# Designing a minibinder for a putative DNA polymerase epsilon subunit 4-like protein

The target is a putative DNA polymerase epsilon subunit 4-like protein from Metazoa.

Target sequence: MESEKVNEVIAEKAERLTRLPLTRVKAIMKMDPELCMASQEAVFLVAKSTELFVSALAKEAYKFTQQGKKKTMQKKDVESSVEAVDAFAFLEGTLE

Starting binder sequence: SSSLSSSEKLKKAAAILKKKGDDDEAVKEAFELLEEVDEKELTAEELWDALQPIAKAAFGSASSSSSSPEALLRIMFRTIKRAVKEYLQ

Structure prediction before any mutation:
Amino acid sequence: MESEKVNEVIAEKAERLTRLPLTRVKAIMKMDPELCMASQEAVFLVAKSTELFVSALAKEAYKFTQQGKKKTMQKKDVESSVEAVDAFAFLEGTLE
Amino acid sequence: SSSLSSSEKLKKAAAILKKKGDDDEAVKEAFELLEEVDEKELTAEELWDALQPIAKAAFGSASSSSSSPEALLRIMFRTIKRAVKEYLQ
């Protein structure tokens, strides 16, 4: 079984979703009107948590891409993972 | 030497922040643990379970005004939503 090549393809495709730079995450946070003040460490903790979470989402979504025998993750693959994983339920409706 | 798995590092960081989330030294210790986490070793549920106490603690020291921990969690999840939406456009 050549599982190494399948894992490499999954990791490569999931990488597109996880290439969110910390500077962009910080910029998105600062747009939120409820954000009053945050220490540098608090901002970095949230940004790191976001990065980890997006990686998990990409990993789960790419499983549906593979089931559809596609090479490129589509929006519907992410929607399918949101329906399948309780931890992603807060994303329902966001992708429309 | 102590070699913690990514799951153990994540749980330890969350526990530190839950107990001492407004202590700058504790926040730094938790941050260092999270930097060593390899997300490929974690399930979505492990991340979800740790994410909430980490987010609550991270914003606890930044907001001494009437902001609730729920408000800070909303900011974090809105940030995730916007980031995902921008990436998938």
């Amino acid at each position: 079984m050549e599982s190494e090549k399948v894992n490499e393809v999954i990791a490569e495709k999931a990488e597109r979703l996880t290439r969110l730079p910390l500077t962009r995450v910080k910029a998105i946070m600062k747009m939120d009107p409820e954000l009053c003040m945050a220490s540098q460490e608090a901002v970095f903790l949230v940004a790191k948590s976001t990065e980890l979470f997006v990686s998990a989402l990409a990993k789960e979504a790419y499983k549906f891409t593979q089931q559809g025998k596609k090479k490129t993750m589509q929006k519907k693959d992410v929607e399918s993972s949101v329906e399948a994983v309780d931890a992603f339920a807060f994303l329902e409706g966001t992708l429309e | 030497s102590s070699s913690l798995s990514s799951s153990e590092k994540l749980k330890k960081a969350a526990a530190i922040l839950k107990k001492k989330g407004d202590d700058d030294e504790a926040v730094k210790e938790a941050f260092e643990l999270l930097e060593e986490v390899d997300e490929k070793e974690l399930t979505a549920e492990e991340l979800w379970d740790a994410l909430q106490p980490i987010a609550k603690a991270a914003f606890g020291s930044a907001s001494s005004s009437s902001s609730s921990p729920e408000a800070l969690l909303r900011i974090m999840f809105r940030t995730i939503k916007r980031a995902v939406k921008e990436y998938l456009q």

All structures and binding changes here are computed predictions, not measurements.

## Design 1: Leu47 to Tyr

Leu47, in the binder's third helix, packs against target Leu52. Does swapping it for Tyr damage predicted binding compared with the parent sequence, meaning the best binder so far?

It does; predicted binding suffers, and the parent stays. The model cannot place this variant reliably, so its contacts offer no explanation. A bulky ring with a polar tip may be a poor substitute for leucine here.

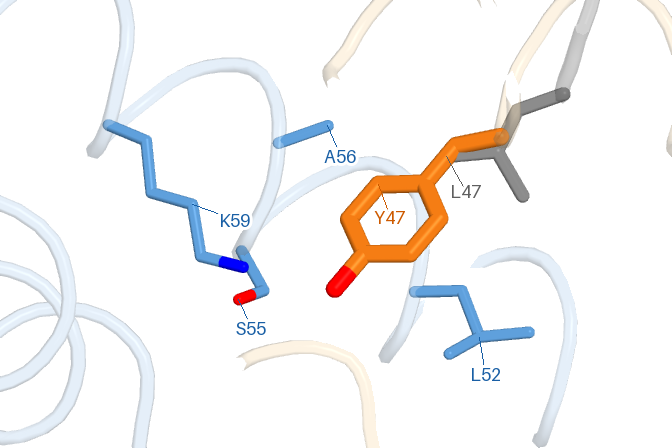
Leu47 to Tyr near target Leu52, Ser55, Ala56 and Lys59, with the old side chain gray, the new one orange and target residues blue. Each close-up shows one of several predicted models, with close polar atoms joined by dashes; the text goes by what most predictions agree on, which may be fewer bonds.

## Design 2: Ala58 to Ser and Ala71 to Ser

Binder Ala58, in helix 3, rests against target Ala42 and Leu45, while binder Ala71, in helix 4, grazes target Glu34. Do two serines leave predicted binding better or worse?

Neither; it looks about equal, and the parent is kept. Ser58 only brushes target Leu45, and Ser71 still grazes Glu34. Both side chains remain small, which may explain the tolerance.

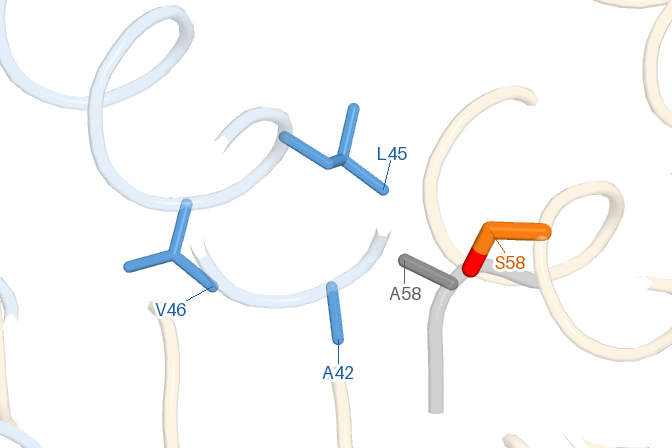
Ala58 to Ser beside target Ala42, Leu45 and Val46.

## Design 3: Met76 to Phe and Leu88 to Arg

In binder helix 4, Met76 contacts target Val46, and Leu88 contacts target Val78 and Leu95. Would Phe76 and Arg88 together be expected to raise or lower binding?

Lower it, most likely, so neither is kept. No trustworthy bound structure emerges. A rigid ring could crowd the first site, or a charge could disturb the nonpolar second site, but the two effects cannot be separated.

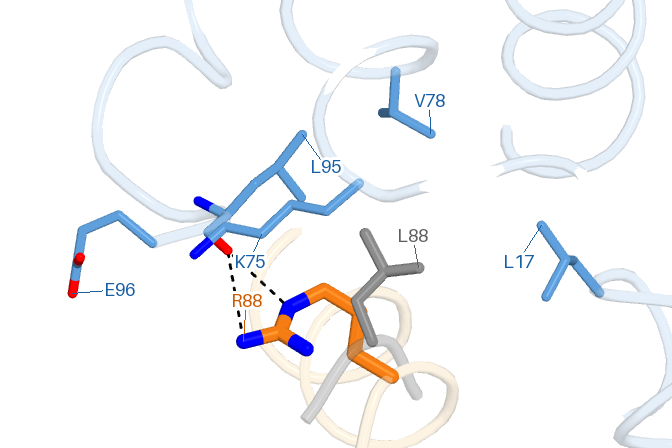
Leu88 to Arg among target Leu17, Lys75, Val78, Leu95 and Glu96.

## Design 4: Glu86 to Lys

Glu86, in binder helix 4, forms a salt bridge with target Arg24. Does reversing its charge with Lys harm predicted binding?

It doesn't; predicted binding is stable, and the parent remains. Lys86 makes no lasting contact with the target. The salt bridge seems dispensable in this sequence, perhaps because surrounding water weakens such pairs.

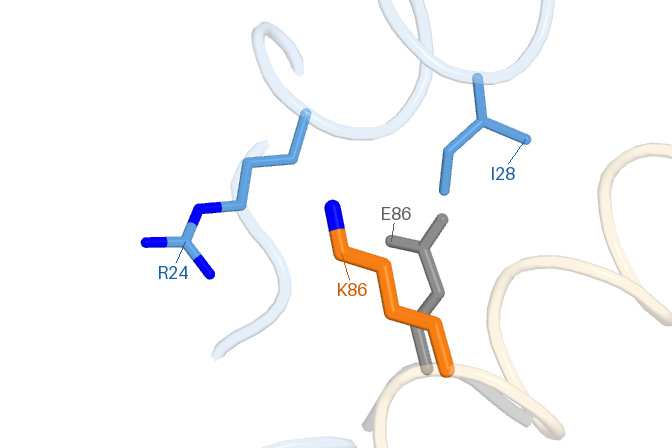
Glu86 to Lys near target Arg24 and Ile28.

## Design 5: Asp24 to Ser and Ala83 to Leu

Binder Asp24, in helix 2, has no persistent target partner, and binder Ala83, in helix 4, touches target Leu20. Is the binder predicted to do better or worse with Ser24 and Leu83?

Better, and this becomes the parent sequence. Ser24 settles against target Glu41, while Leu83 reaches target Val25, Ile28 and Thr50. Nearby, the backbone of binder Ala62 gains a hydrogen bond to that of target Cys36. Removing a negative charge near Glu41 may relieve repulsion, and leucine may fill space that alanine leaves empty. Either swap, or both, could be responsible.

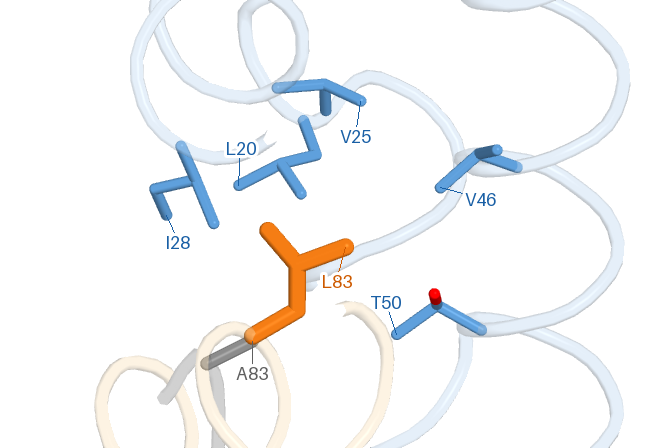
Ala83 to Leu among target Leu20, Val25, Ile28, Val46 and Thr50.

## Design 6: Leu17 to Phe and Ile75 to Ala

Binder Leu17, in helix 1, lies against target Leu45, and binder Ile75, in helix 4, against target Glu34 and Leu35. Should Phe17 with Ala75 raise or lower predicted binding?

Lower it, most likely, and both are dropped. The predicted arrangement is too uncertain to read contacts from. One swap adds bulk and the other removes nonpolar surface, and either might be the cause.

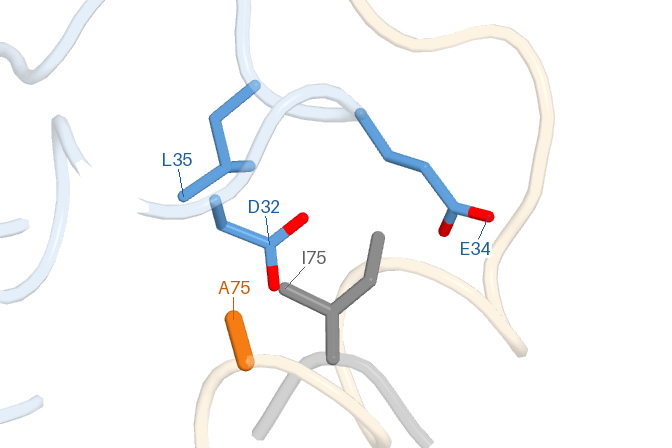
Ile75 to Ala near target Asp32, Glu34 and Leu35, with the variant laid onto the parent's pose.

## Design 7: Trp48 to Phe

Trp48, in binder helix 3, sits against target Ala87 and Phe90. Does the smaller ring of Phe damage predicted binding?

It doesn't; predicted binding improves greatly, and Phe48 joins the parent sequence. It keeps both partners, while binder Leu51 now also reaches target Phe90 and binder Tyr87 gains target Thr18 and Thr50. A few contacts elsewhere disappear. The smaller ring plausibly lets the neighboring helices seat better while preserving aromatic packing.

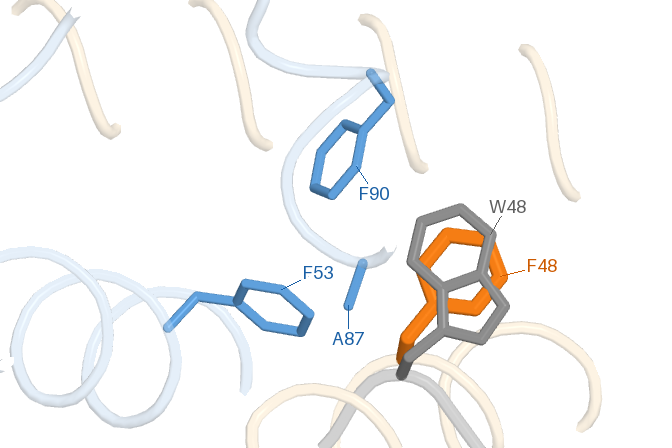
Trp48 to Phe beside target Phe53, Ala87 and Phe90.

## Design 8: Leu17 to Tyr

Binder Leu17 packs against target Leu45 from helix 1. Does Tyr leave modelled binding better or worse than the parent's?

Far worse, so Leu17 stays. Tyr17 still touches target Leu45, but binder Ser24 loses a hydrogen bond to target Glu41, and binder Val27 loses both Glu41 and Leu45. The larger ring may push helix 2 away, a reading that also fits the Phe17 variant in design 6.

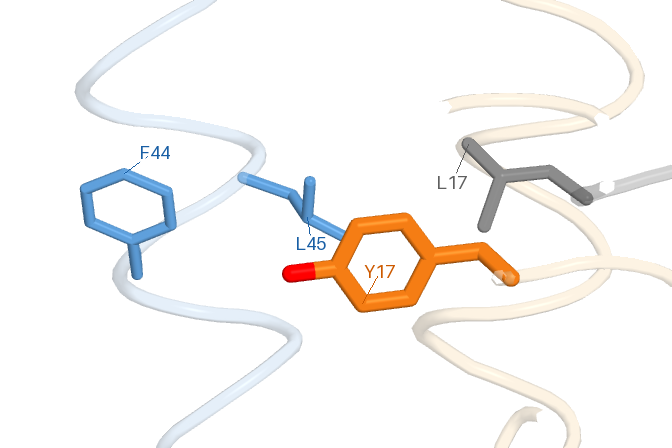
Leu17 to Tyr next to target Phe44 and Leu45.

## Design 9: Glu39 to Ile

Glu39, in a binder loop, touches target Ser55 and hydrogen bonds to it. Would Ile be expected to raise or lower binding?

Neither; it would likely leave binding unchanged, and Glu39 is retained. Ile39 gives up the hydrogen bond but nestles against target Leu52, Ser55 and Ala56. The added nonpolar contact may roughly repay the lost polar one.

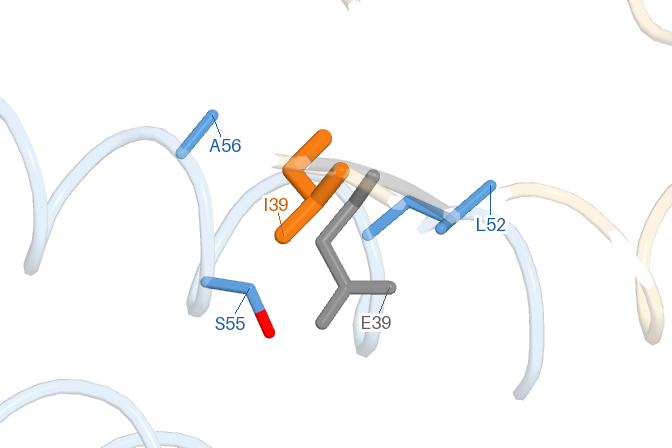
Glu39 to Ile against target Leu52, Ser55 and Ala56.

## Design 10: Leu47 to Tyr

In the present parent, binder Leu47 contacts both target Leu52 and Phe53. Does Tyr damage predicted binding in this setting?

It does, severely, and the swap is discarded. Tyr47 keeps both partners and adds a hydrogen bond to the backbone of target Ser49. However, binder Leu51 loses target Phe53 and Phe90, and binder Tyr87 loses target Thr50. The ring seems to gain its own contacts at the expense of its neighbors' packing.

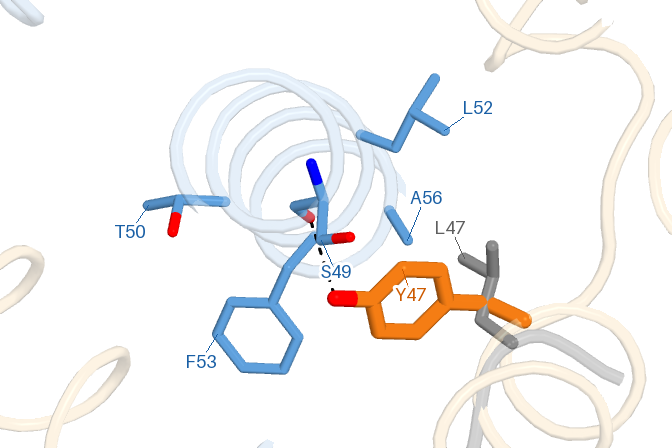
Leu47 to Tyr among target Ser49, Thr50, Leu52, Phe53 and Ala56.

## Design 11: Ile75 to Asn

Binder Ile75 leans on Leu35, in a target loop that also carries acidic residues. Is predicted binding better or worse with polar Asn?

Worse, so Ile75 stays. Asn75 trades Leu35 for a hydrogen bond to target Asp32. Meanwhile two salt bridges vanish, binder Arg78 to target Glu34 and binder Arg82 to target Asp32, and binder Leu51 leaves target Phe90. One new hydrogen bond apparently cannot replace these interactions.

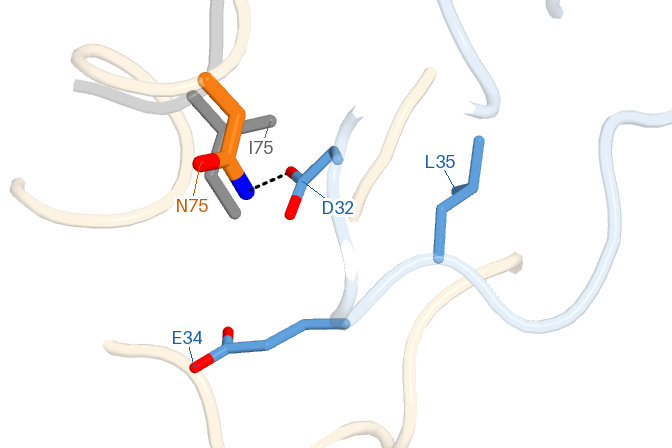
Ile75 to Asn near target Asp32, Glu34 and Leu35.

## Design 12: Leu47 to Tyr and Ile75 to Arg

Binder Leu47 touches target Leu52 and Phe53, and binder Ile75 touches target Leu35. Would Tyr47 combined with Arg75 be expected to raise or lower binding?

Lower it, and by a wide margin; the parent stands. Arg75 forms salt bridges with target Asp32 and Glu34, but binder Arg78 loses its bridge to Glu34. Tyr47 again bonds to the backbone of target Ser49, and binder Leu51 again loses target Phe53 and Phe90. Tyr47 alone gives a large predicted drop, so Arg75 fails to rescue it, but arginine's own effect is unknown.

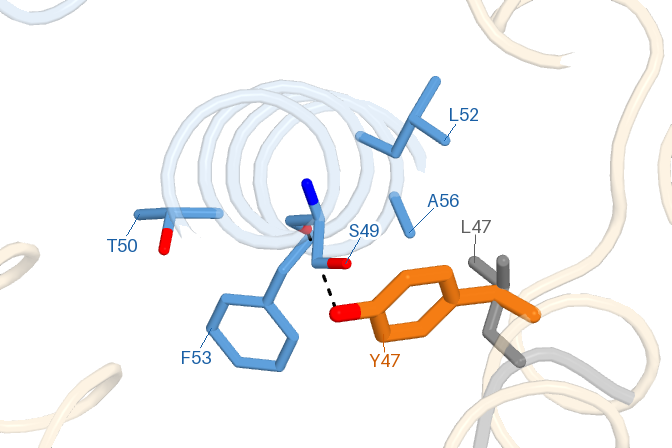
Leu47 to Tyr, from the double swap, with target Ser49, Thr50, Leu52, Phe53 and Ala56.

## Design 13: Phe59 to Met

Phe59, in binder helix 3, fits among target Met29, Leu35 and Val46. Does flexible Met harm predicted binding?

It does; predicted binding falls sharply, and Phe59 is kept. Met59 holds on to Met29 alone. Farther away, binder Phe48 and Leu51 both lose target Phe90, and binder Ser24 loses its hydrogen bond to target Glu41. A broad, rigid ring probably spans this nonpolar patch in a way a slender chain cannot.

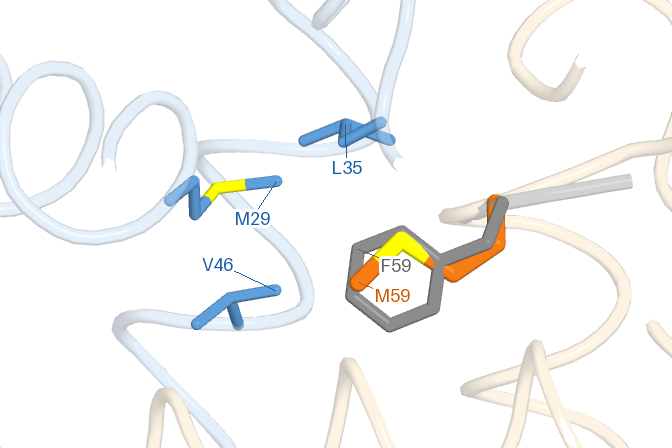
Phe59 to Met among target Met29, Leu35 and Val46.

## Design 14: Phe48 to Leu and Ile75 to Ala

Binder Phe48 contacts target Ala87 and Phe90, and binder Ile75 contacts target Leu35. Do the smaller Leu48 and Ala75 leave predicted binding better or worse?

Much worse, and neither is adopted. Leu48 touches target Phe53 and Ala87 but no longer Phe90, which binder Leu51 also loses. Ala75 only skims target Asp32 and Leu35. Packing thins at both sites, so the blame cannot be assigned to one swap.

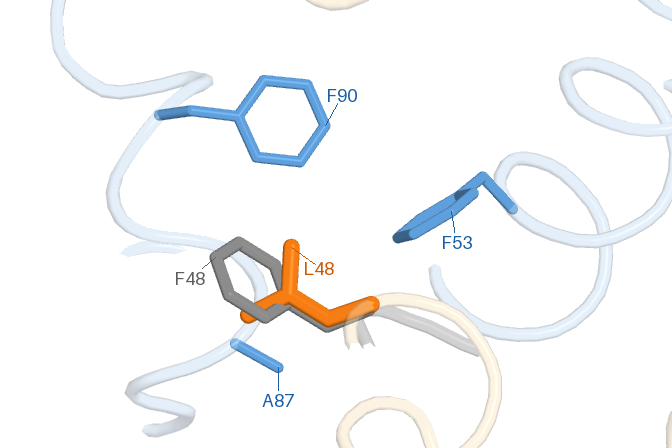
Phe48 to Leu beside target Phe53, Ala87 and Phe90.

## Design 15: Ile80 to Met

Ile80, in binder helix 4, packs against target Phe90. Should Met raise or lower predicted binding?

Neither; it comes out about level, and the parent is unchanged. Met80 keeps Phe90 and adds target Phe53, while binder Tyr87 loses target Thr18. This site appears to accept either nonpolar shape, and the extra contact brings no clear gain.

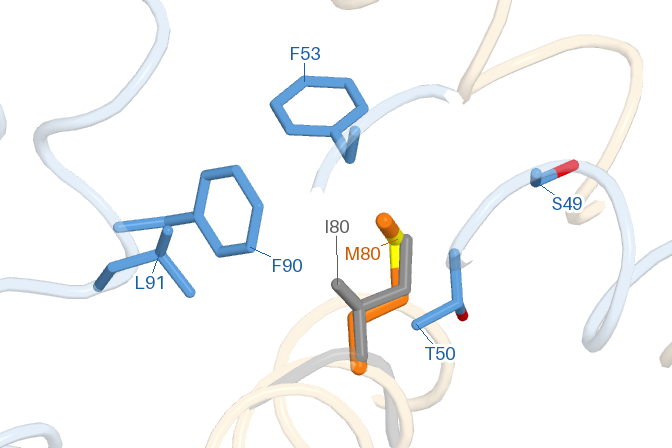
Ile80 to Met near target Ser49, Thr50, Phe53, Phe90 and Leu91.

## Design 16: Phe48 to Ser

The ring of binder Phe48 covers target Ala87 and Phe90. Does small, polar Ser damage predicted binding?

It does; predicted binding suffers, so Phe48 remains. Ser48 reaches only Ala87, and the contacts that binder Leu51 and Tyr87 gain in design 7 disappear. Shrinking this side chain is evidently not enough. Trp may be too bulky and Ser too small, with Phe the best fit among those tried.

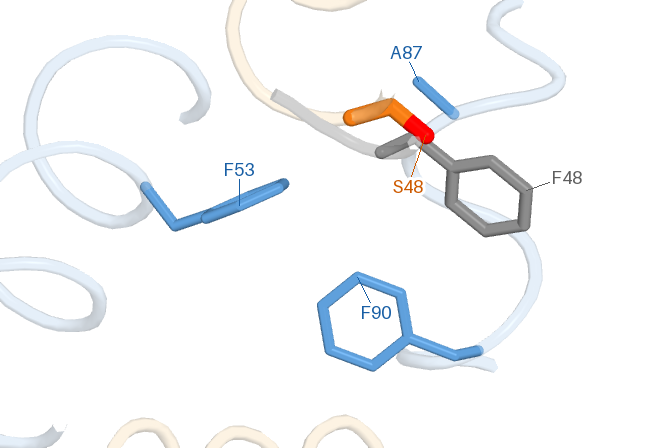
Phe48 to Ser near target Phe53, Ala87 and Phe90.

## Design 17: Ile54 to Leu

Ile54, in binder helix 3, makes only glancing contact with target Leu45 and Ser49. Does its isomer Leu leave predicted binding better or worse?

Far worse, and Ile54 stays. Leu54 packs more closely on Leu45, but binder Val27 loses target Glu41 and Leu45, and binder Ser24 loses its hydrogen bond to Glu41. These same losses accompany Tyr17. Moving the side chain's branch point may be enough to dislodge helix 2.

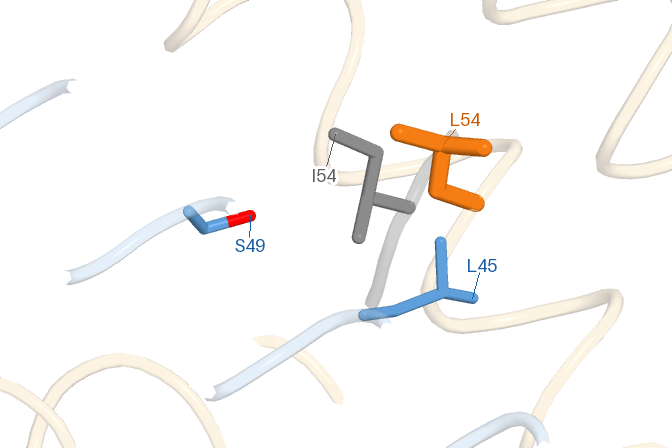
Ile54 to Leu beside target Leu45 and Ser49.

## The best design and what this target wants

Design 7 is the overall best, carrying Asp24 to Ser, Trp48 to Phe and Ala83 to Leu. Its modelled interface is confident, and it is predicted to bind far better than the starting binder.

Final binder sequence: SSSLSSSEKLKKAAAILKKKGDDSEAVKEAFELLEEVDEKELTAEELFDALQPIAKAAFGSASSSSSSPEALLRIMFRTIKRLVKEYLQ

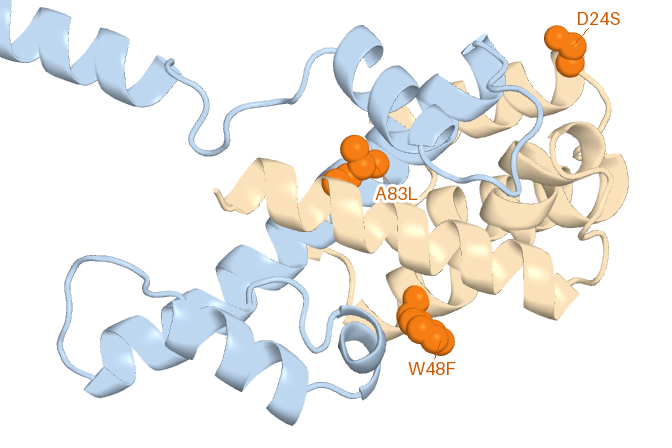
The whole final complex, target pale blue and binder pale orange, with side chains that differ from the start as orange spheres.

The predictions favor closely fitted nonpolar side chains on binder helices 3 and 4. Binder Leu47, Phe48 and Leu51 cover target Leu52, Phe53, Ala87 and Phe90, and many of the weaker variants lose the Leu51 contact with Phe90. Binder Phe59 supplies a ring for target Met29, Leu35 and Val46, with nonpolar Ile75 also on Leu35. Binder Leu83, against target Val25, Ile28 and Thr50, and Ser24, bonded to target Glu41, are favored as a pair. Binder Leu17 and Ile54 seem to keep helix 2 seated.

Binder positions 39, 80 and 86 tolerate the swaps tried, as do 58 and 71 together. The predictions argue against aromatic rings at binder positions 17 and 47, Trp or Ser at 48, Leu at 54, Met at 59 and Asn at 75. Above all, they disfavor gaining a hydrogen bond or a closer contact at the cost of the packing around it.